# Tuning a minibinder against ribosomal protein bS20

The target is bS20, a protein of the small subunit of the bacterial ribosome. Its binding site is mostly helical and rich in arginine and lysine, and the binder is an 83-residue miniprotein with three helices. Every structure and outcome described here is a computational prediction, not a measurement.

Target sequence: MAKSKSSVKRARQNRERRARNMSVKSAVKTAVKKVDHAIQSGDREATRQELIQATSMLNKASAKSVIPRRRASRKISRLSRRVSALVKPAEAGL

Starting binder sequence: PENLTPEERETDRLEAQADRELRLAERVAAGGEPEPGFTAESAREILARFERYKREKPQVFDSPAELESAIATARRAIARLEA

Structure prediction before any mutation:
């Protein structure tokens, strides 16, 4: 039995929305990877700039309802703590 | 949010749990006093769970570097609790 035109349209729209959501999630992962790379390089200013960019991307993803707000907040907080450990190795060192 | 698939909801739940566990381990790894009830055994369970995620569910973390950092933190917490 053939599906209705409105059912076919909804299926296509759902597929397109999922693709856009996955693109946003991929961009978030890329932003986090850039913070990781900057931490490894030891360049404190670059790391701070990448953290600002990743924070912006996570907030945008949350505003678009691609990532739950609490998850975005947790990720931002965790990235900030990792960046702070880079800036203060003596405090984390023993 | 409400549009998460069942698989995405499960991943989000695991990420939330991992974040709570990581915070407990970070406190100890940084030299702070552990929360009541947090022991070396608790930290070993966290380490084992994070190592399992590395093998089976890396998507719980945002990147391999984040996951390795979490594993290192759990190991340091264990070392301090056993010292």
């Amino acid at each position: 039995m053939a599906k209705s035109k409105s059912s076919v349209k909804r299926a296509r729209q759902n597929r397109e929305r999922r693709a856009r959501n996955m693109s946003v999630k991929s961009a978030v992962k890329t932003a986090v990877k850039k913070v990781d790379h900057a931490i490894q390089s030891g360049d404190r200013e670059a790391t701070r700039q990448e953290l600002i960019q990743a924070t912006s991307m996570l907030n945008k993803a949350s505003a678009k309802s691609v990532i739950p707000r609490r998850r975005a907040s947790r990720k931002i907080s965790r990235l900030s703590r990792r960046v702070s450990a880079l800036v203060k190795p003596a405090e984390a060192g023993l | 949010p409400e549009n998460l698939t069942p698989e995405e909801r499960e991943t989000d739940r695991l990420e939330a749990q991992a974040d709570r566990e990581l915070r407990l381990a970070e406190r100890v790894a940084a030299g702070g006093e552990p929360e009541p009830g947090f022991t070396a055994e608790s930290a070993r369970e966290i380490l084992a769970r994070f190592e399992r995620y590395k093998r089976e569910k890396p998507q719980v973390f945002d990147s391999p570097a984040e996951l390795e950092s979490a594993i290192a933190t759990a190991r340091r917490a264990i070392a301090r609790l056993e010292a």

Each candidate is made from the working design, the best one so far, and compared with it. All mutations are in the binder.

## 1. Pro1Tyr + Asp62Trp

Predicted affinity decreases with this pair. Tyr1, at the binder's tip, finds target Ser65, where proline had no steady contact. In a binder loop, Asp62 lay against target Val32 and formed a salt bridge with Lys75. Trp62 instead spreads across target Val28, Leu58, Ile67, Arg71 and Lys75, while binder Glu66 takes up a salt bridge to Lys75.

Broader contact does not guarantee a better design. The bulky ring may fit poorly, but either mutation could be responsible.

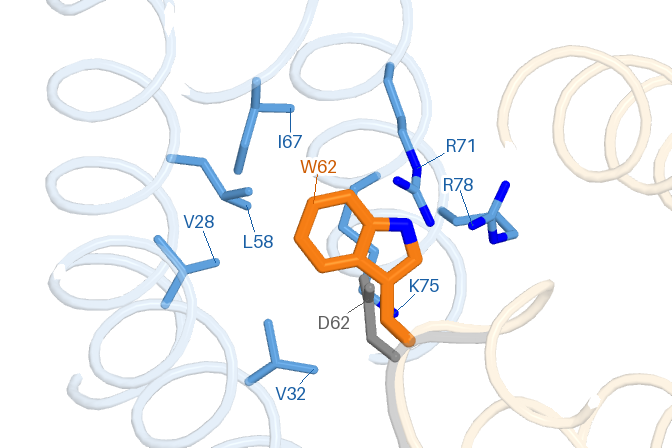
Asp62Trp, with the old side chain in gray, the new one in orange and target residues, including Val32, Leu58 and Lys75, in blue. Here and below, any dashes link polar atoms that lie close in one sampled model; the discussion ignores those that don't recur across predictions.

## 2. Glu8Asp

Computed binding holds steady. In the binder's first helix, the shorter Asp8 keeps the salt bridge that glutamate made with target Lys25, so either length seems to serve. The starting sequence remains the working design.

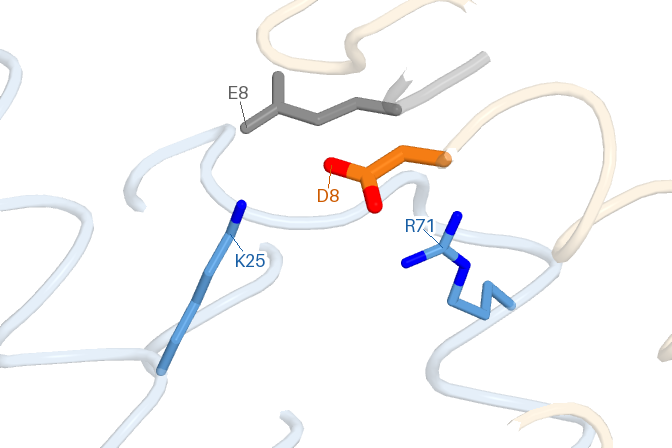
Glu8Asp beside target Lys25 and Arg71.

## 3. Glu8Arg + Glu26Leu

Here predicted affinity decreases sharply, and the binder can no longer be placed reliably on the target. These first-helix glutamates paired with target Lys25 and Arg81, respectively. Reversing one charge and removing the other plausibly weakens attraction to this basic surface, though their effects cannot be separated.

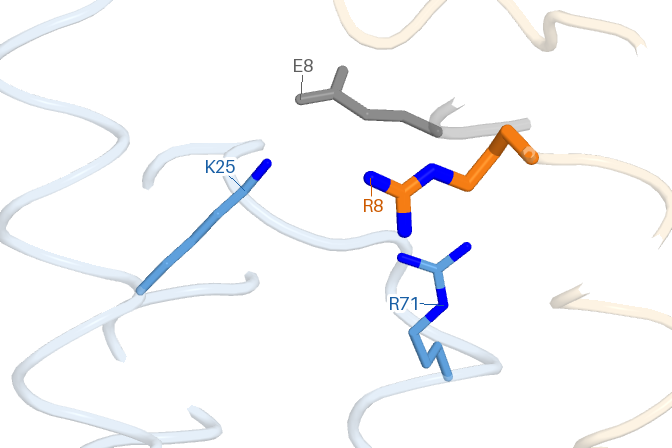
Glu8Arg with target Lys25 and Arg71.

## 4. Glu15Asp + Tyr53Leu

Computed binding goes up. In the first helix, Asp15 preserves glutamate's salt bridges to target Arg74 and Arg78, although it does not rest on Arg71 in this model. Binder Ala16 now lies against Arg74, and binder Glu26 against Arg81. Position 53, in the second helix, has no steady target contact before or after.

The shorter acid may let the helix settle closer, or leucine may help the binder's own fold. Both mutations enter the working design.

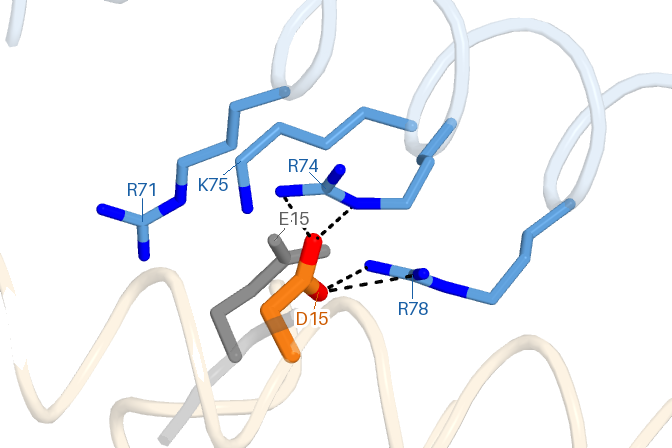
Glu15Asp among target Arg71, Arg74, Lys75 and Arg78.

## 5. Glu56Gly

Predicted affinity is essentially unchanged. Neither residue at this second-helix position touches the target consistently. Glycine tends to destabilize helices, but no cost shows here, and the mutation is set aside.

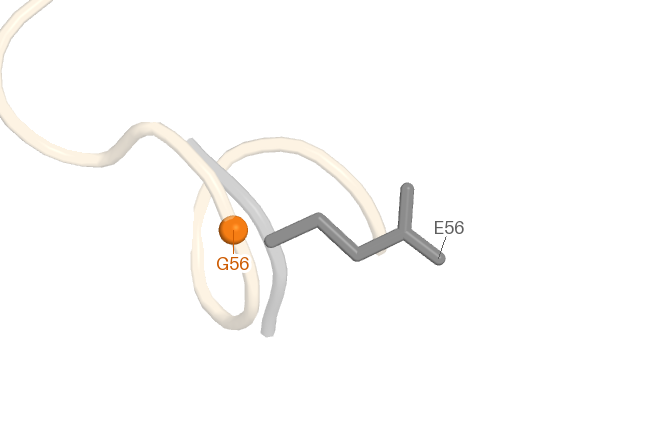
Glu56Gly, with no target residue close enough to draw.

## 6. Lys54Arg

This swap leaves computed binding about level. It keeps a positive charge in the second helix, out of steady contact with the target. Elsewhere, binder Leu4 loses touch with target Pro68 at no evident cost. The working design keeps Lys54.

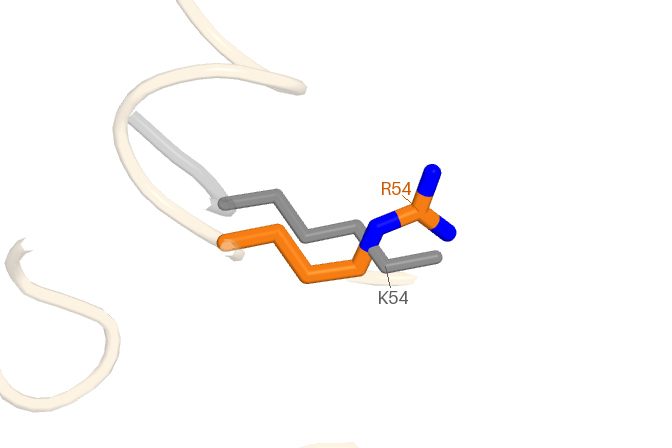
Lys54Arg, with no target residue near enough to show.

## 7. Asp62Ser

Predicted affinity increases. Ser62 stays against target Val32 but gives up aspartate's contact with Lys75, including the salt bridge. Meanwhile Glu66, in the binder's third helix, comes to rest on target Arg78.

A small, neutral side chain may sit more comfortably beside hydrophobic valine and let the neighboring helix settle. Even on a basic target, not every acid is an asset. Ser62 joins the working design.

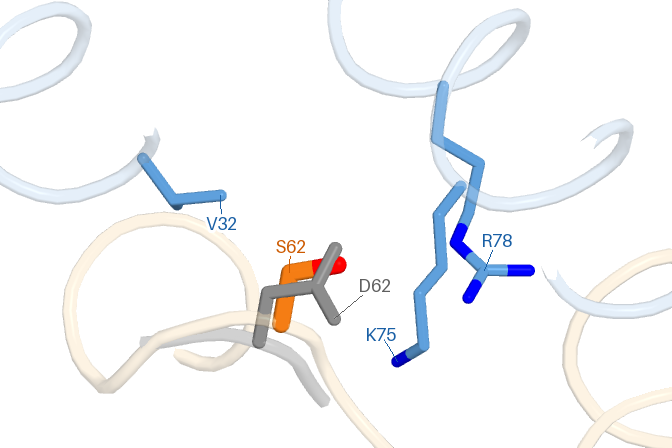
Asp62Ser near target Val32, Lys75 and Arg78.

## 8. Arg23Gln

Computed binding barely moves. In the first helix, Arg23 hydrogen-bonds to target Ser77 and lies along Arg81, despite their like charges. Gln23 keeps only the packing on Arg81, and the binder shifts position. Relief from repulsion may offset the lost hydrogen bond. Arg23 stays.

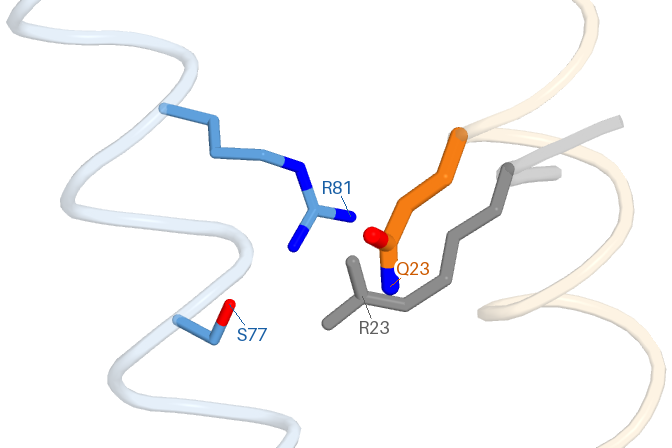
Arg23Gln next to target Ser77 and Arg81.

## 9. Asp19Arg + Glu66Met

Computed binding goes down steeply, and no trustworthy model of the complex emerges. Binder Asp19 lay against target Arg74, Glu66 lay against Arg78 and Arg82, and both formed salt bridges with Arg78. The candidate removes these acids and adds a positive charge facing the arginines. That is a likely cause, but neither mutation is tested alone.

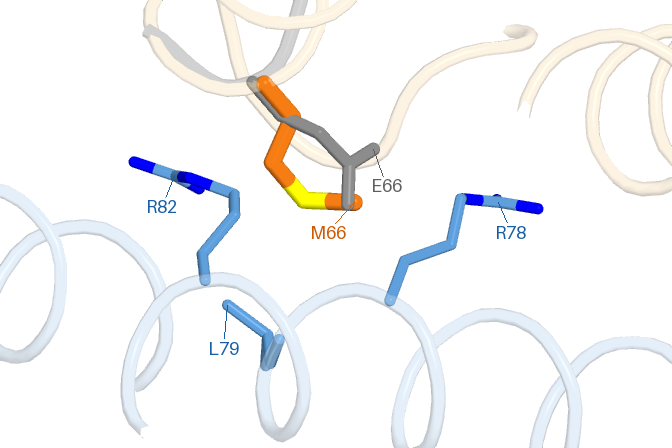
Glu66Met, with the variant laid onto the earlier design's pose, near target Arg78, Leu79 and Arg82.

## 10. Glu26Asp + Ser63Arg

The result is a large decrease in predicted affinity. Binder Glu26 packed and paired with target Arg81, which the shorter Asp26 only grazes. In the loop, Arg63 replaces serine's hydrogen bond to target Asp36 with a salt bridge and also presses on Val32 and Lys33. Binder Glu66 loses its contact with Arg82.

Lost reach at position 26, crowding at position 63, or both may outweigh the new charge pair.

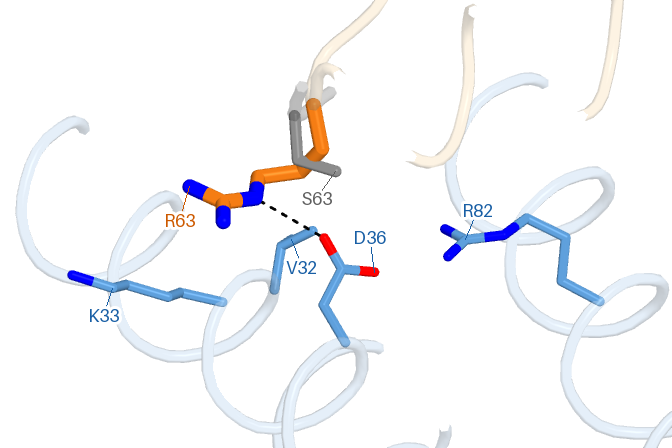
Ser63Arg with target Val32, Lys33, Asp36 and Arg82.

## 11. Asp15Asn + Ser62Gln

With these mutations, computed binding goes down a long way. In the working design's current model, Asp15 rests on target Arg71 and forms salt bridges with Arg74 and Arg78. Neutral Asn15 offers only a hydrogen bond to Arg74. Binder Gln62 touches target Lys75 in place of Val32.

Asparagine nearly matches aspartate in shape, so the missing charge is a suspect, though the larger loop residue may contribute.

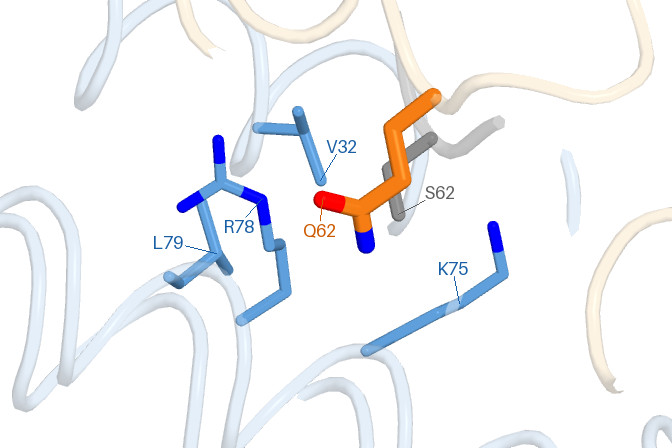
Ser62Gln near target Val32, Lys75, Arg78 and Leu79.

## 12. Arg23Glu

Predicted affinity decreases. Binder Glu23 turns the like-charge encounter with target Arg81 into a salt bridge, but loses the packing there and the hydrogen bond to Ser77. Arginine and glutamine both lie against Arg81 and fare similarly, so that packing may matter more here than opposite charge.

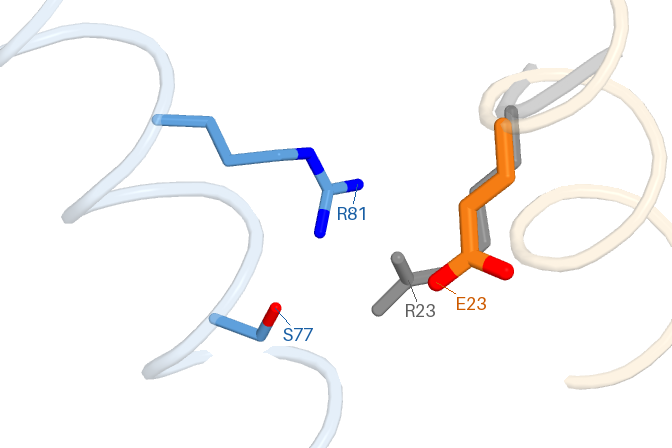
Arg23Glu beside target Ser77 and Arg81.

## 13. Ala25Leu + Ser42Asp

There is no appreciable change in computed binding. These positions, in the first and second helices respectively, make no lasting target contact in either form. The added bulk and charge appear tolerated, but are not carried forward.

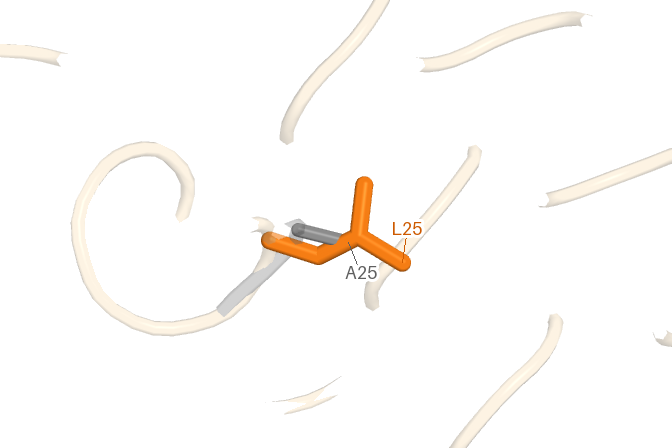
Ala25Leu, with no target residue within drawing range.

## 14. Gln17Glu + Asp19Asn

Predicted affinity stays about the same. In the first helix, position 17 has no steady target contact either way. Asn19 still lies against target Arg74 and trades the salt bridge with Arg78 for a hydrogen bond to Arg81.

Position 19 thus seems able to do without a charge, although the added acid at 17 may compensate. The working design is unchanged.

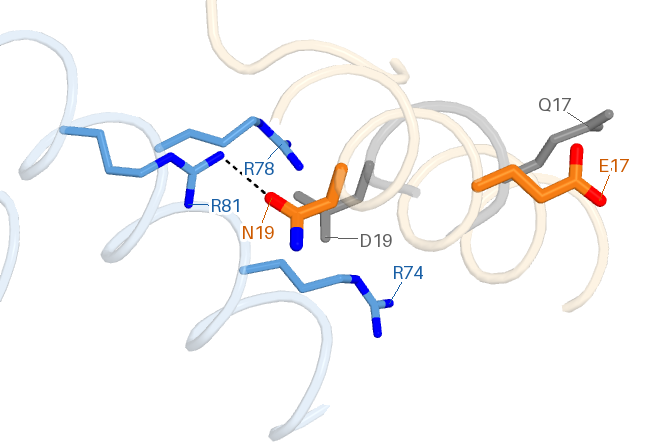
Asp19Asn and Gln17Glu, with target Arg74, Arg78 and Arg81.

## 15. Val60Asp

Computed binding goes down. Val60, in a binder loop, only brushes target Lys75 and Arg78, and Asp60 only brushes Arg71. Such faint contacts do not explain the loss; valine may help hold the loop in shape.

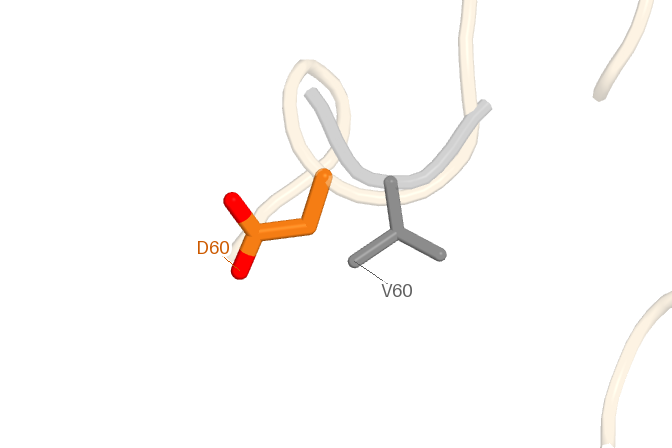
Val60Asp, with no target residue close enough to include.

## 16. Asp15Ser

Predicted affinity decreases greatly. Binder Ser15 touches target Arg74 and hydrogen-bonds to Arg78, and Val60 gains a backbone hydrogen bond with Arg78. However, the salt bridges to Arg74 and Arg78 are gone, as is the packing on Arg71.

This mutation isolates position 15. Together with the asparagine candidate, it suggests that neutral hydrogen bonds cannot replace a negative charge among these arginines.

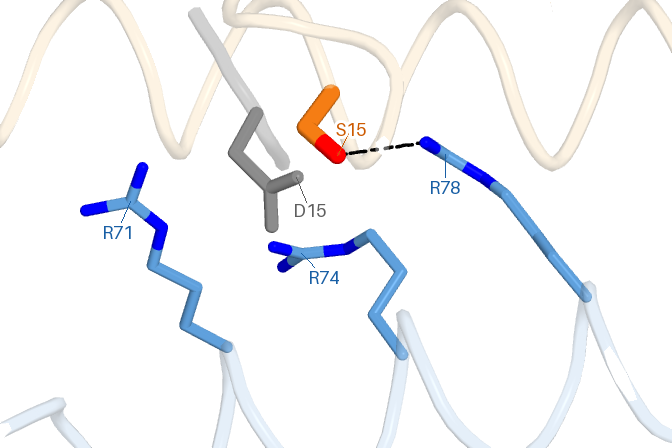
Asp15Ser among target Arg71, Arg74 and Arg78.

## 17. Ser69Asp

Computed binding remains comparable. In the third helix, Ser69 scarcely reaches target Arg82, whereas Asp69 forms a salt bridge with it. An exposed pair may gain little over contact with water. The mutation is not kept.

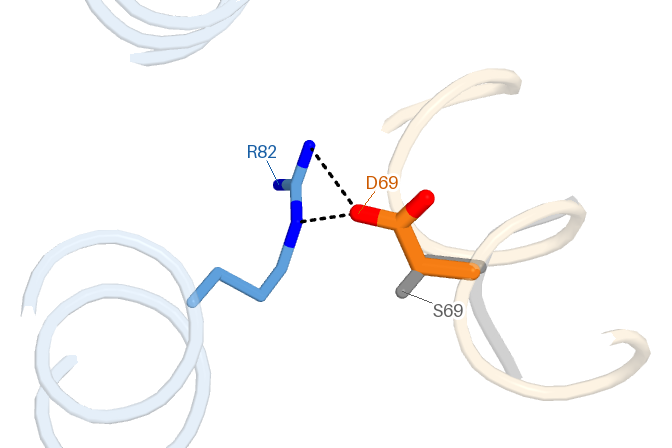
Ser69Asp beside target Arg82.

## The resulting design

The best design is candidate 7, carrying Glu15Asp + Tyr53Leu + Asp62Ser. Its predicted affinity is far above that of the starting binder, and its interface is modelled with confidence.

Final binder sequence: PENLTPEERETDRLDAQADRELRLAERVAAGGEPEPGFTAESAREILARFERLKREKPQVFSSPAELESAIATARRAIARLEA

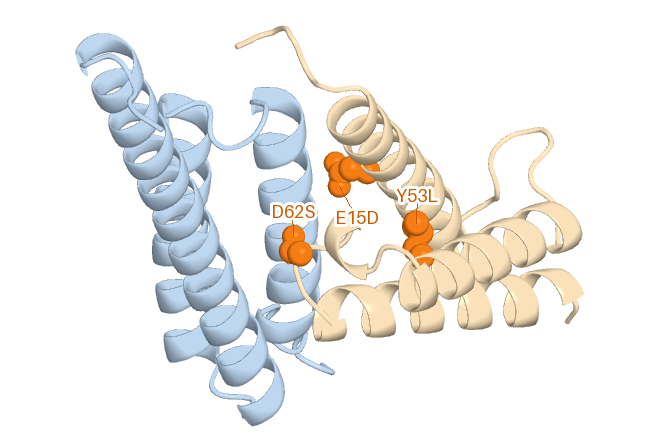
The whole final complex, with the target in pale blue, the binder in pale orange and the side chains that differ from the start as orange spheres.

## What this target wants from a binder

The predictions favor an acidic first helix laid along the target's arginines. The clearest preference is for a negative charge at binder position 15, facing target Arg74 and Arg78. Binder Asp12 pairs with Arg71 and Arg74, and Asp19 with Arg78, though asparagine appears acceptable at 19. Binder Ala16 and Leu22 add nonpolar packing on Arg74 and Arg78, respectively.

Target Arg81 is best met by the long acid Glu26, with arginine or glutamine packing against it from binder position 23. From the third helix, Glu66 engages target Arg78 and Arg82. The evidence for both glutamates comes only from paired mutations.

Around target Val32 and Asp36, the models favor small binder residues: Ser62, Ser63 and Ala65. Candidates with larger side chains at 62 or 63 fare worse, though each carries another mutation.

The predictions argue against neutralizing position 15, turning interface acids into arginines, and introducing Glu23 or Asp60. An extra salt bridge is not enough to raise computed binding; a charge appears to help only where it also fits.